The starting design is a 63-residue minibinder against a universal stress protein from Clonorchis sinensis. Its second strand pairs with a target strand, while its two helices lie against a neighbouring target helix and loops. All structures and effects on binding described here come from computational prediction, not from laboratory measurement.

Target sequence: MGLHTTLRTLTFGGMATAPEVGAASAEEEPCAPEGRDSRIVMFPIDGSVHSERAFSWYVDNMRTPNDHAVFINVIEPVYSSPAFGMSMESPMQPDIARVMESSIASGKKLCQNKMKHAKELALPAQAFLHVDSRPGHAIIKALGGHNGDVIVMGSRGLGVIRRTFLGSVSDYVLHHSHVPVVIVPPPEEK

Starting binder: DDDDDDNRKRIIKYIKKFLPALQNDDDDSEMTLKDEDDDVFRVHFDRRALVFLLVQLIIQLAQ

This is the structural model for those sequences.
């Protein structure tokens, strides 16, 4: 199979040399499902134990040989109190460019680590980094763009939501997805 | 300090990247960025996030 080079290398590494054709990634190729035997499984990831638990559960309980993973990290452009730091008493200068660069670097590292893990598992995969003020919305848009067949995610990220055990992101995804959604809850007690 | 001038140049660089992306009607803008290791990688920006970031960068530059 001369085309065993997966799209993951082209979408993530080596971008400097192949801006034109090497970018024929999964987002440009919405896939032709009629002749496709693979199942596209989408994983929203955020570096939390919740997203890691969801992926581990999938590997142990749900994975099939025909799966193709799509990892999505969504970075919110949220910059704390500096948004109104135009008051004279701002203790620190806001540095939006630096915060943005730091957030993106962390997201890239997260995606690279997940791609390495998927490779160790012989799981074909791609990873995508998104900046969006609405993470659930970004996940739903990416679902359509990658023709995802199922979403697997944790019940919440690091943030705590006062509603139920569902975080705001998983709640949004569950209500707006047109494909099955698997919510992996935290372990009981503790 | 020299760091202030460098920071202004960085802010202007990002404004120059973001502003043309908003002139298109696309909901999603893909941009290539370099990290600390000089690796180039692609980031997808939602239009609302892009508008928010652009506004914040312009405000920071005006201060």
């Amino acid at each position: 199979m001369g085309l065993h080079t997966t799209l993951r290398t082209l979408t993530f590494g080596g971008m400097a040399t192949a801006p034109e054709v090497g970018a024929a990634s999964a987002e440009e190729e919405p896939c032709a499902p009629e002749g496709r035997d693979s199942r596209i499984v989408m994983f929203p990831i955020d570096g939390s134990v919740h997203s890691e638990r969801a992926f581990s559960w999938y590997v142990d309980n749900m994975r099939t040989p025909n799966d193709h993973a799509v990892f999505i990290n969504v970075i919110e452009p949220v910059y704390s109190s500096p948004a109104f730091g135009m008051s004279m008493e701002s203790p620190m200068q806001p540095d939006i460019a630096r915060v943005m660069e730091s957030s993106i670097a962390s997201g890239k590292k997260l995606c690279q680590n997940k791609m390495k893990h998927a490779k160790e598992l012989a799981l074909p995969a791609q990873a995508f980094l998104h900046v969006d003020s609405r993470p659930g919305h970004a996940i739903i848009k990416a679902l359509g763009g990658h023709n995802g067949d199922v979403i697997v995610m944790g019940s919440r990220g690091l943030g705590v939501i006062r509603r139920t055990f569902l975080g705001s992101v998983s709640d949004y995804v569950l209500h707006h997805s047109h494909v099955p959604v698997v919510i992996v809850p935290p372990p009981e007690e503790k | 300090d020299d760091d202030d001038d460098d920071n202004r140049k960085r802010i202007i660089k990002y404004i120059k990247k973001f502003l043309p992306a908003l002139q298109n009607d696309d909901d999603d803008s893909e941009m290539t960025l370099k990290d600390e290791d000089d690796d180039v990688f692609r980031v997808h920006f939602d239009r609302r996030a892009l508008v928010f970031l652009l506004v914040q960068l312009i405000i920071q530059l005006a201060q």

Binder H44 and D46 make the backbone hydrogen bonds to target L129 and V131. Binder Y14, F18, L53 and L57 cover a hydrophobic surface including target I96, A97 and M100, and binder D35 and D39 pair with target K108. Each design is compared with its parent, the best design so far.

## Design 1: F41L and F52R

Binder F41, on strand 2, rests against target I104, K108 and L129; F52, on helix 2, meets target P77 and Y79. Adding F41L and F52R should make binding tighter, and both are carried forward. L41 keeps only target K108 and R52 only Y79, while binder D37 gains a salt bridge to K108. The smaller leucine may let nearby acids settle around that lysine, but the two substitutions cannot be separated.

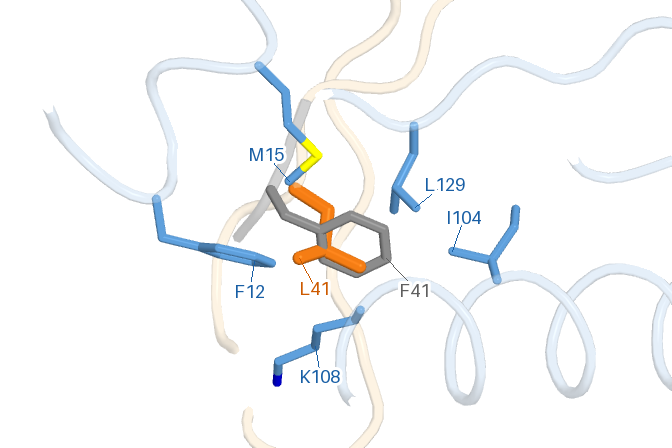
F41L, with the old side chain gray, the new one orange, and target residues including I104, K108 and L129 blue. In every panel, a dashed line is a polar contact in that particular model; the text counts only contacts that most of the models share.

## Design 2: D27N and R48Q

Binder loop residue D27 forms a salt bridge with target K141, and R48, on helix 2, lies against the like-charged target R134. This variant is predicted to bind worse, so the parent stays. N27 has no stable partner, Q48 only grazes R134, and the binder shifts, breaking its R10 salt bridge to target E101. These losses may outweigh any relief of repulsion.

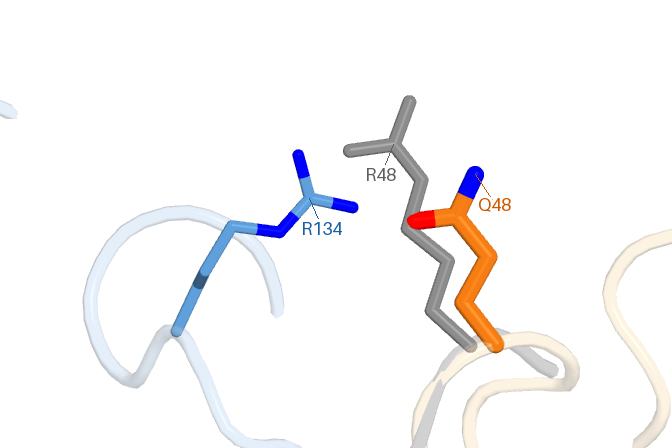
R48Q beside target R134.

## Design 3: N7K, M31V and H44T

In the binder, N7 on helix 1 hydrogen-bonds to target D95, M31 on strand 1 has no lasting contact, and H44 leans on target H130. Here predicted binding improves, and all three substitutions are kept. K7 lies against D95, V31 remains out of contact, and T44 preserves both the strand pairing and the H130 contact. Valine and threonine favor strands, and lysine suits an acidic neighbour, so any of them could contribute.

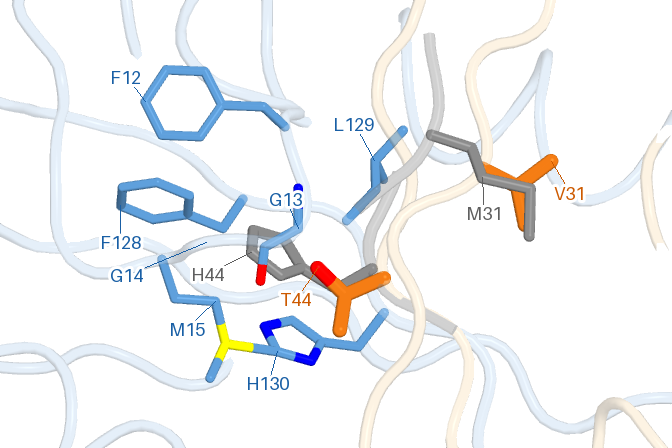
H44T and M31V, with target residues including F128, L129 and H130.

## Design 4: K7H and D39E

Binder K7 touches target D95, while D39, on strand 2, sits against target K108 in a salt bridge. Applied to this binder, K7H and D39E are predicted to be detrimental, and neither is kept. H7 hydrogen-bonds to D95 and E39 still pairs with K108, but binder R10 and D37 lose their respective bridges to those residues. The surrounding charge networks may be disturbed.

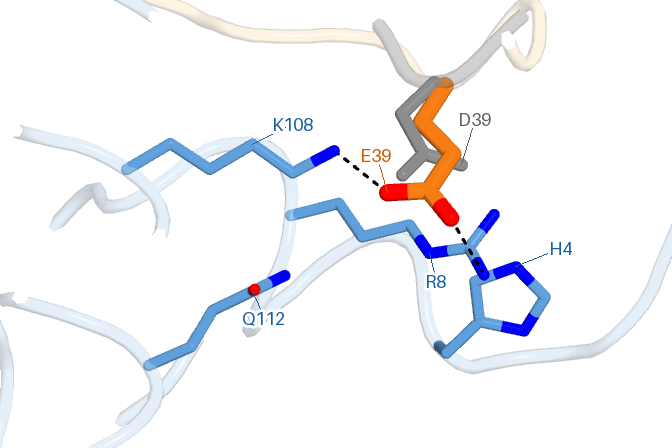
D39E with target H4, R8, K108 and Q112.

## Design 5: D46N and L57V

Binder D46, on strand 2, pairs with target R134 while lying near the acidic D132; L57, on helix 2, covers target I96 and A97. Relative to the parent, D46N with L57V sharply lowers predicted affinity, and both are dropped. N46 keeps its backbone bond but loses the salt bridge. V57 retains both partners, although helix 1 loses contacts. A shorter, β-branched residue may suit helix 2 poorly, but the contacts hardly explain so large a fall.

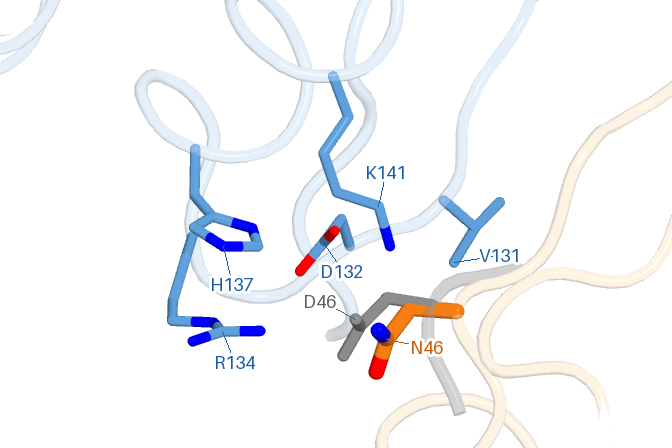
D46N among target V131, D132, R134, H137 and K141.

## Design 6: R42P and D46N

Binder R42, on strand 2, has no steady partner, and D46 bridges to target R134. Introducing R42P and D46N should weaken binding, so the parent stands. P42 brushes target L129, N46 loses the bridge, and the binder shifts, parting its D37 and D39 from target K108. Proline lacks a backbone NH and plausibly distorts the pairing strand.

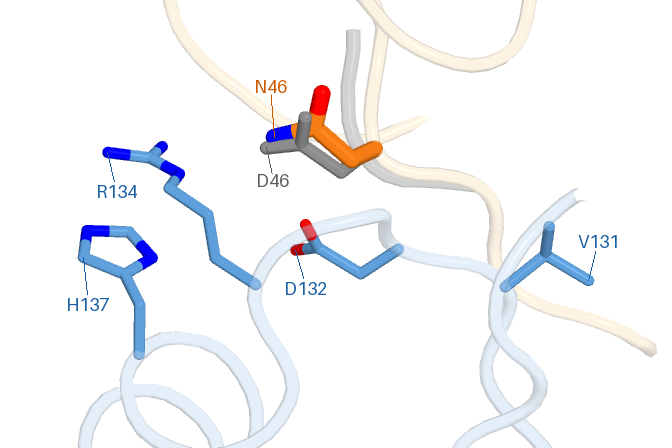
D46N with target V131, D132, R134 and H137.

## Design 7: K13Y and D37Q

Binder K13, on helix 1, forms a salt bridge with target E101, as loop residue D37 does with target K108. The K13Y and D37Q variant is expected to bind better and becomes the parent. Yet Y13 makes no persistent contact, and Q37 scarcely reaches K108. The contacts do not explain this gain, though other binder residues still pair with both target charges.

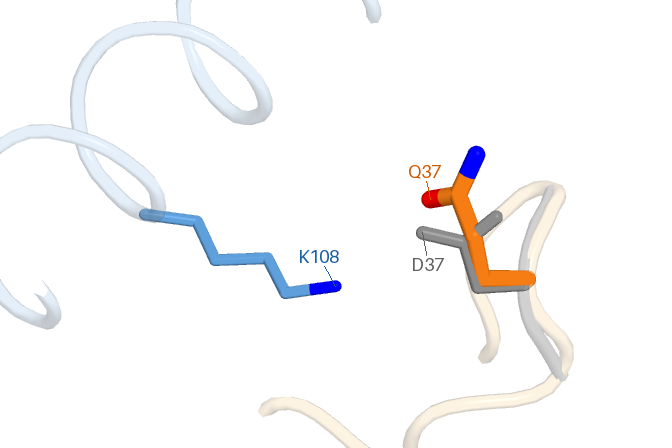
D37Q beside target K108.

## Design 8: E36S and Q37D

In the binder's loop, E36 sits near the like-charged target E101, and Q37 skims target K108. With E36S and Q37D, computed binding holds about level, and the parent is retained. S36 makes no regular contact, and D37 restores the salt bridge. Charges on this loop may matter little, perhaps because water screens them.

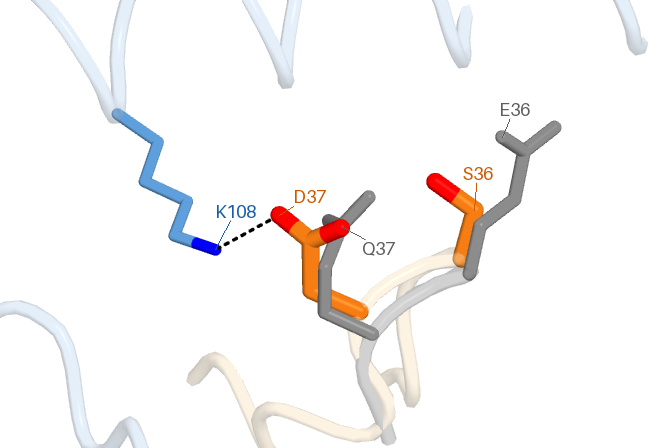
Q37D and E36S near target K108, with the old binder superimposed on the new pose.

## Design 9: R52E and L57N

On binder helix 2, R52 lies against target Y79, and L57 against target I96 and A97. R52E and L57N together are predicted to be severely detrimental and are discarded. The binder cannot be placed reliably, so there are no new contacts to interpret. A polar amide on a hydrophobic patch is a likely cost, and the charge reversal may add to it.

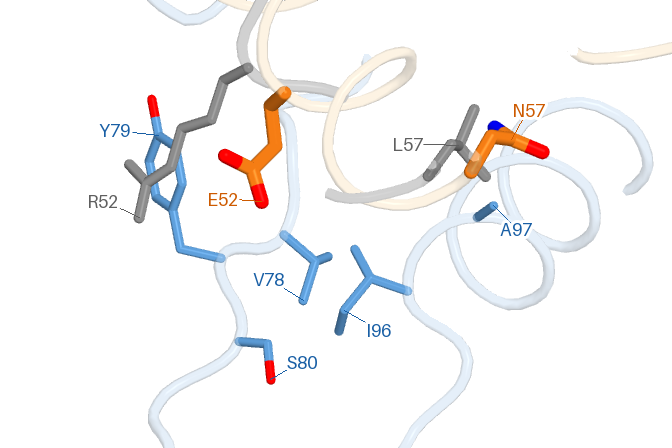
R52E and L57N with target V78, Y79, S80, I96 and A97.

## Design 10: D28T, Q37D and D46N

Binder D28, on strand 1, pairs with target K141, D46 now bridges both R134 and K141, and Q37 grazes target K108. Against the parent, these substitutions leave predicted affinity near baseline and are not adopted. T28 and N46 give up their salt bridges, D37 regains its own, and the backbone bond to target V131 survives. The lost bridges appear dispensable, unless the regained one compensates.

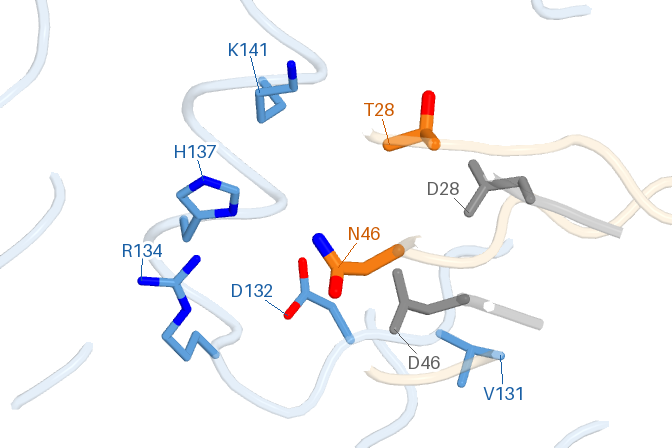
D46N and D28T with target V131, D132, R134, H137 and K141.

## Design 11: D27E and A49V

Binder D27 now only brushes target K141, and A49, on helix 2, sits loosely among target P77, Y79 and V131 to S133. Adding D27E and A49V should make little difference to binding; the parent stays. E27 reaches K141, and V49 meets P77, D132 and S133. However, binder R48, L53 and Q56 each lose packing, so the gains may simply be offset.

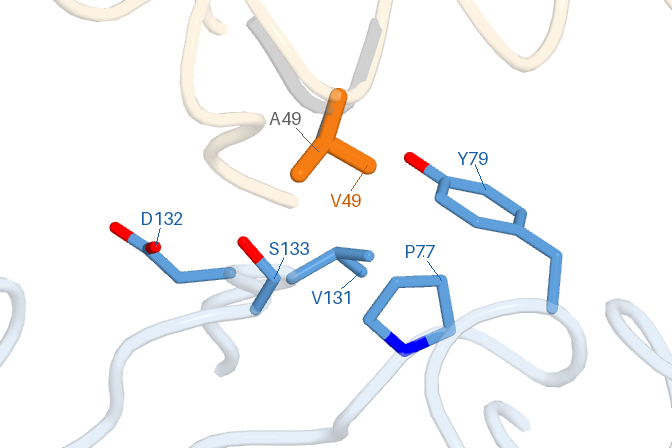
A49V among target P77, Y79, V131, D132 and S133.

## Design 12: D46N and A49V

Binder D46 holds its bridges to target R134 and K141, and A49 lightly touches the surface around target P77. This variant is predicted to bind about as well as the parent and is not kept. N46 loses the bridges but preserves the strand pairing, and V49 contacts target P77, Y79 and D132. Tolerance of D46N here suggests that its earlier companions, L57V and R42P, were the greater liabilities, although the parent differs.

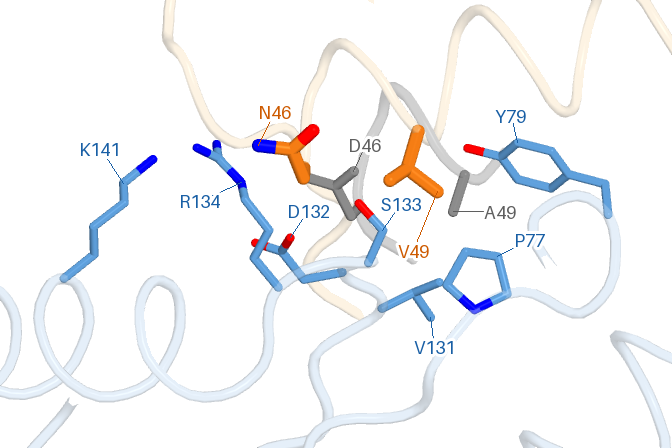
D46N and A49V with target residues including P77, Y79, D132, R134 and K141.

## Design 13: A49V and L53Y

Binder L53 rests on target P77 and Y79, one helical turn from the loosely fitting A49. With A49V and L53Y, modelled binding is roughly unchanged, and the parent remains. V49 packs as before, while Y53 touches target P77, I96 and M100 and hydrogen-bonds to the V78 backbone. Binder Q56 loses its hold on target S80, possibly cancelling the benefit.

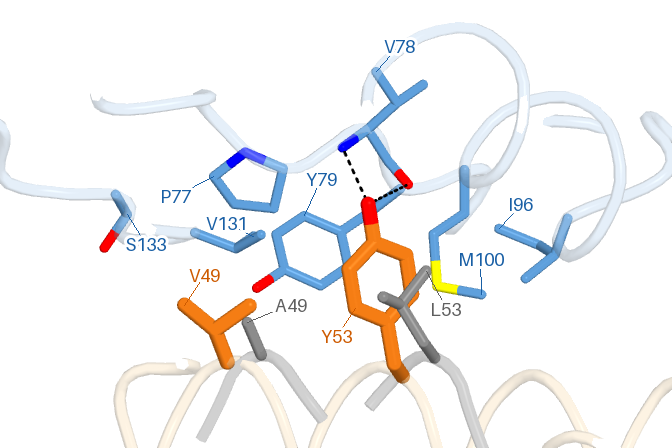
L53Y and A49V with target residues including P77, V78, Y79, I96 and M100.

## Design 14: D28T and A49V

Binder D28 bridges to target K141, and A49 just reaches target P77 and its neighbours. Together, D28T and A49V are predicted to be neutral and are not carried forward. T28 loses the bridge, and V49 gains packing against P77 as binder L53 loses it. Again, valine seems to redistribute contact without improving the fit.

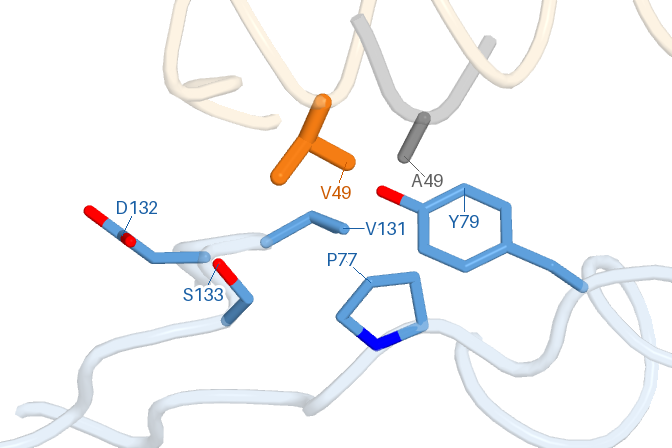
A49V with target P77, Y79, V131, D132 and S133.

## Design 15: D35T, R52E and L57V

Binder D35, on strand 1, pairs with target K108, R52 touches target Y79, and L57 covers target I96 and A97. Compared with the parent, these substitutions greatly lower predicted affinity and are rejected. T35 touches K108 without a salt bridge, E52 stays on Y79, and V57 loses A97, while binder R10 and Y14 lose packing on the same target helix. Shortening L57 is a plausible cause, but the charge changes could also contribute.

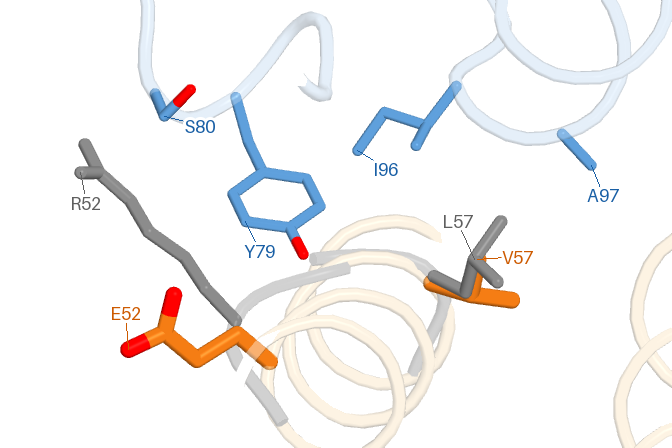
L57V and R52E with target Y79, S80, I96 and A97.

## The final design and what the target wants

The best overall is design 7, carrying N7K, K13Y, M31V, D37Q, F41L, H44T and F52R. It is predicted to bind far better than the starting design, and its interface is modelled with confidence.

Final binder: DDDDDDKRKRIIYYIKKFLPALQNDDDDSEVTLKDEQDDVLRVTFDRRALVRLLVQLIIQLAQ

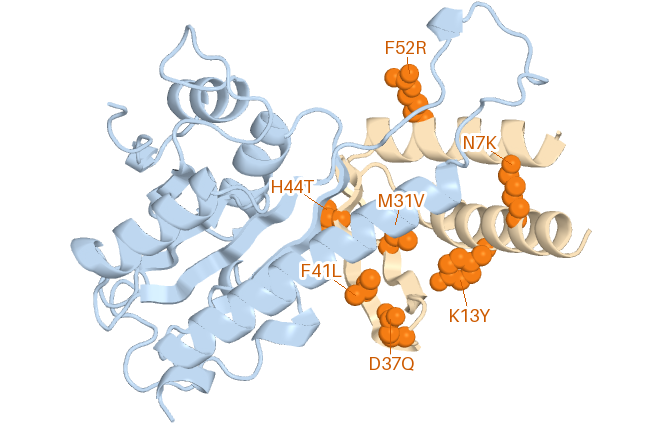
The final complex, with the target pale blue, the binder pale orange, and side chains that differ from the start as orange spheres.

The predictions favor a binder strand that pairs with target L129 and V131 through positions 44 and 46, with threonine suitable at 44 and either aspartate or asparagine tolerated at 46 in the final background. They favor hydrophobic cover from binder Y14, F18 and F45 over target M100, and leucine at 57 over target I96 and A97. Every design replacing L57 fares far worse, although none changes it alone. Leucine suffices at binder position 41, arginine works at 52, and valine at 49 and tyrosine at 53 fit without evident gain.

Around this core, the favored designs keep binder K7 and R10 near target D95 and E101, and aspartates at 35 and 39 beside target K108. The predictions argue against proline in the pairing strand and short or polar residues at 57, and cast doubt on glutamate at 52. They offer little reward for extra salt bridges at the rim, or for added bulk that displaces a neighbour's contacts.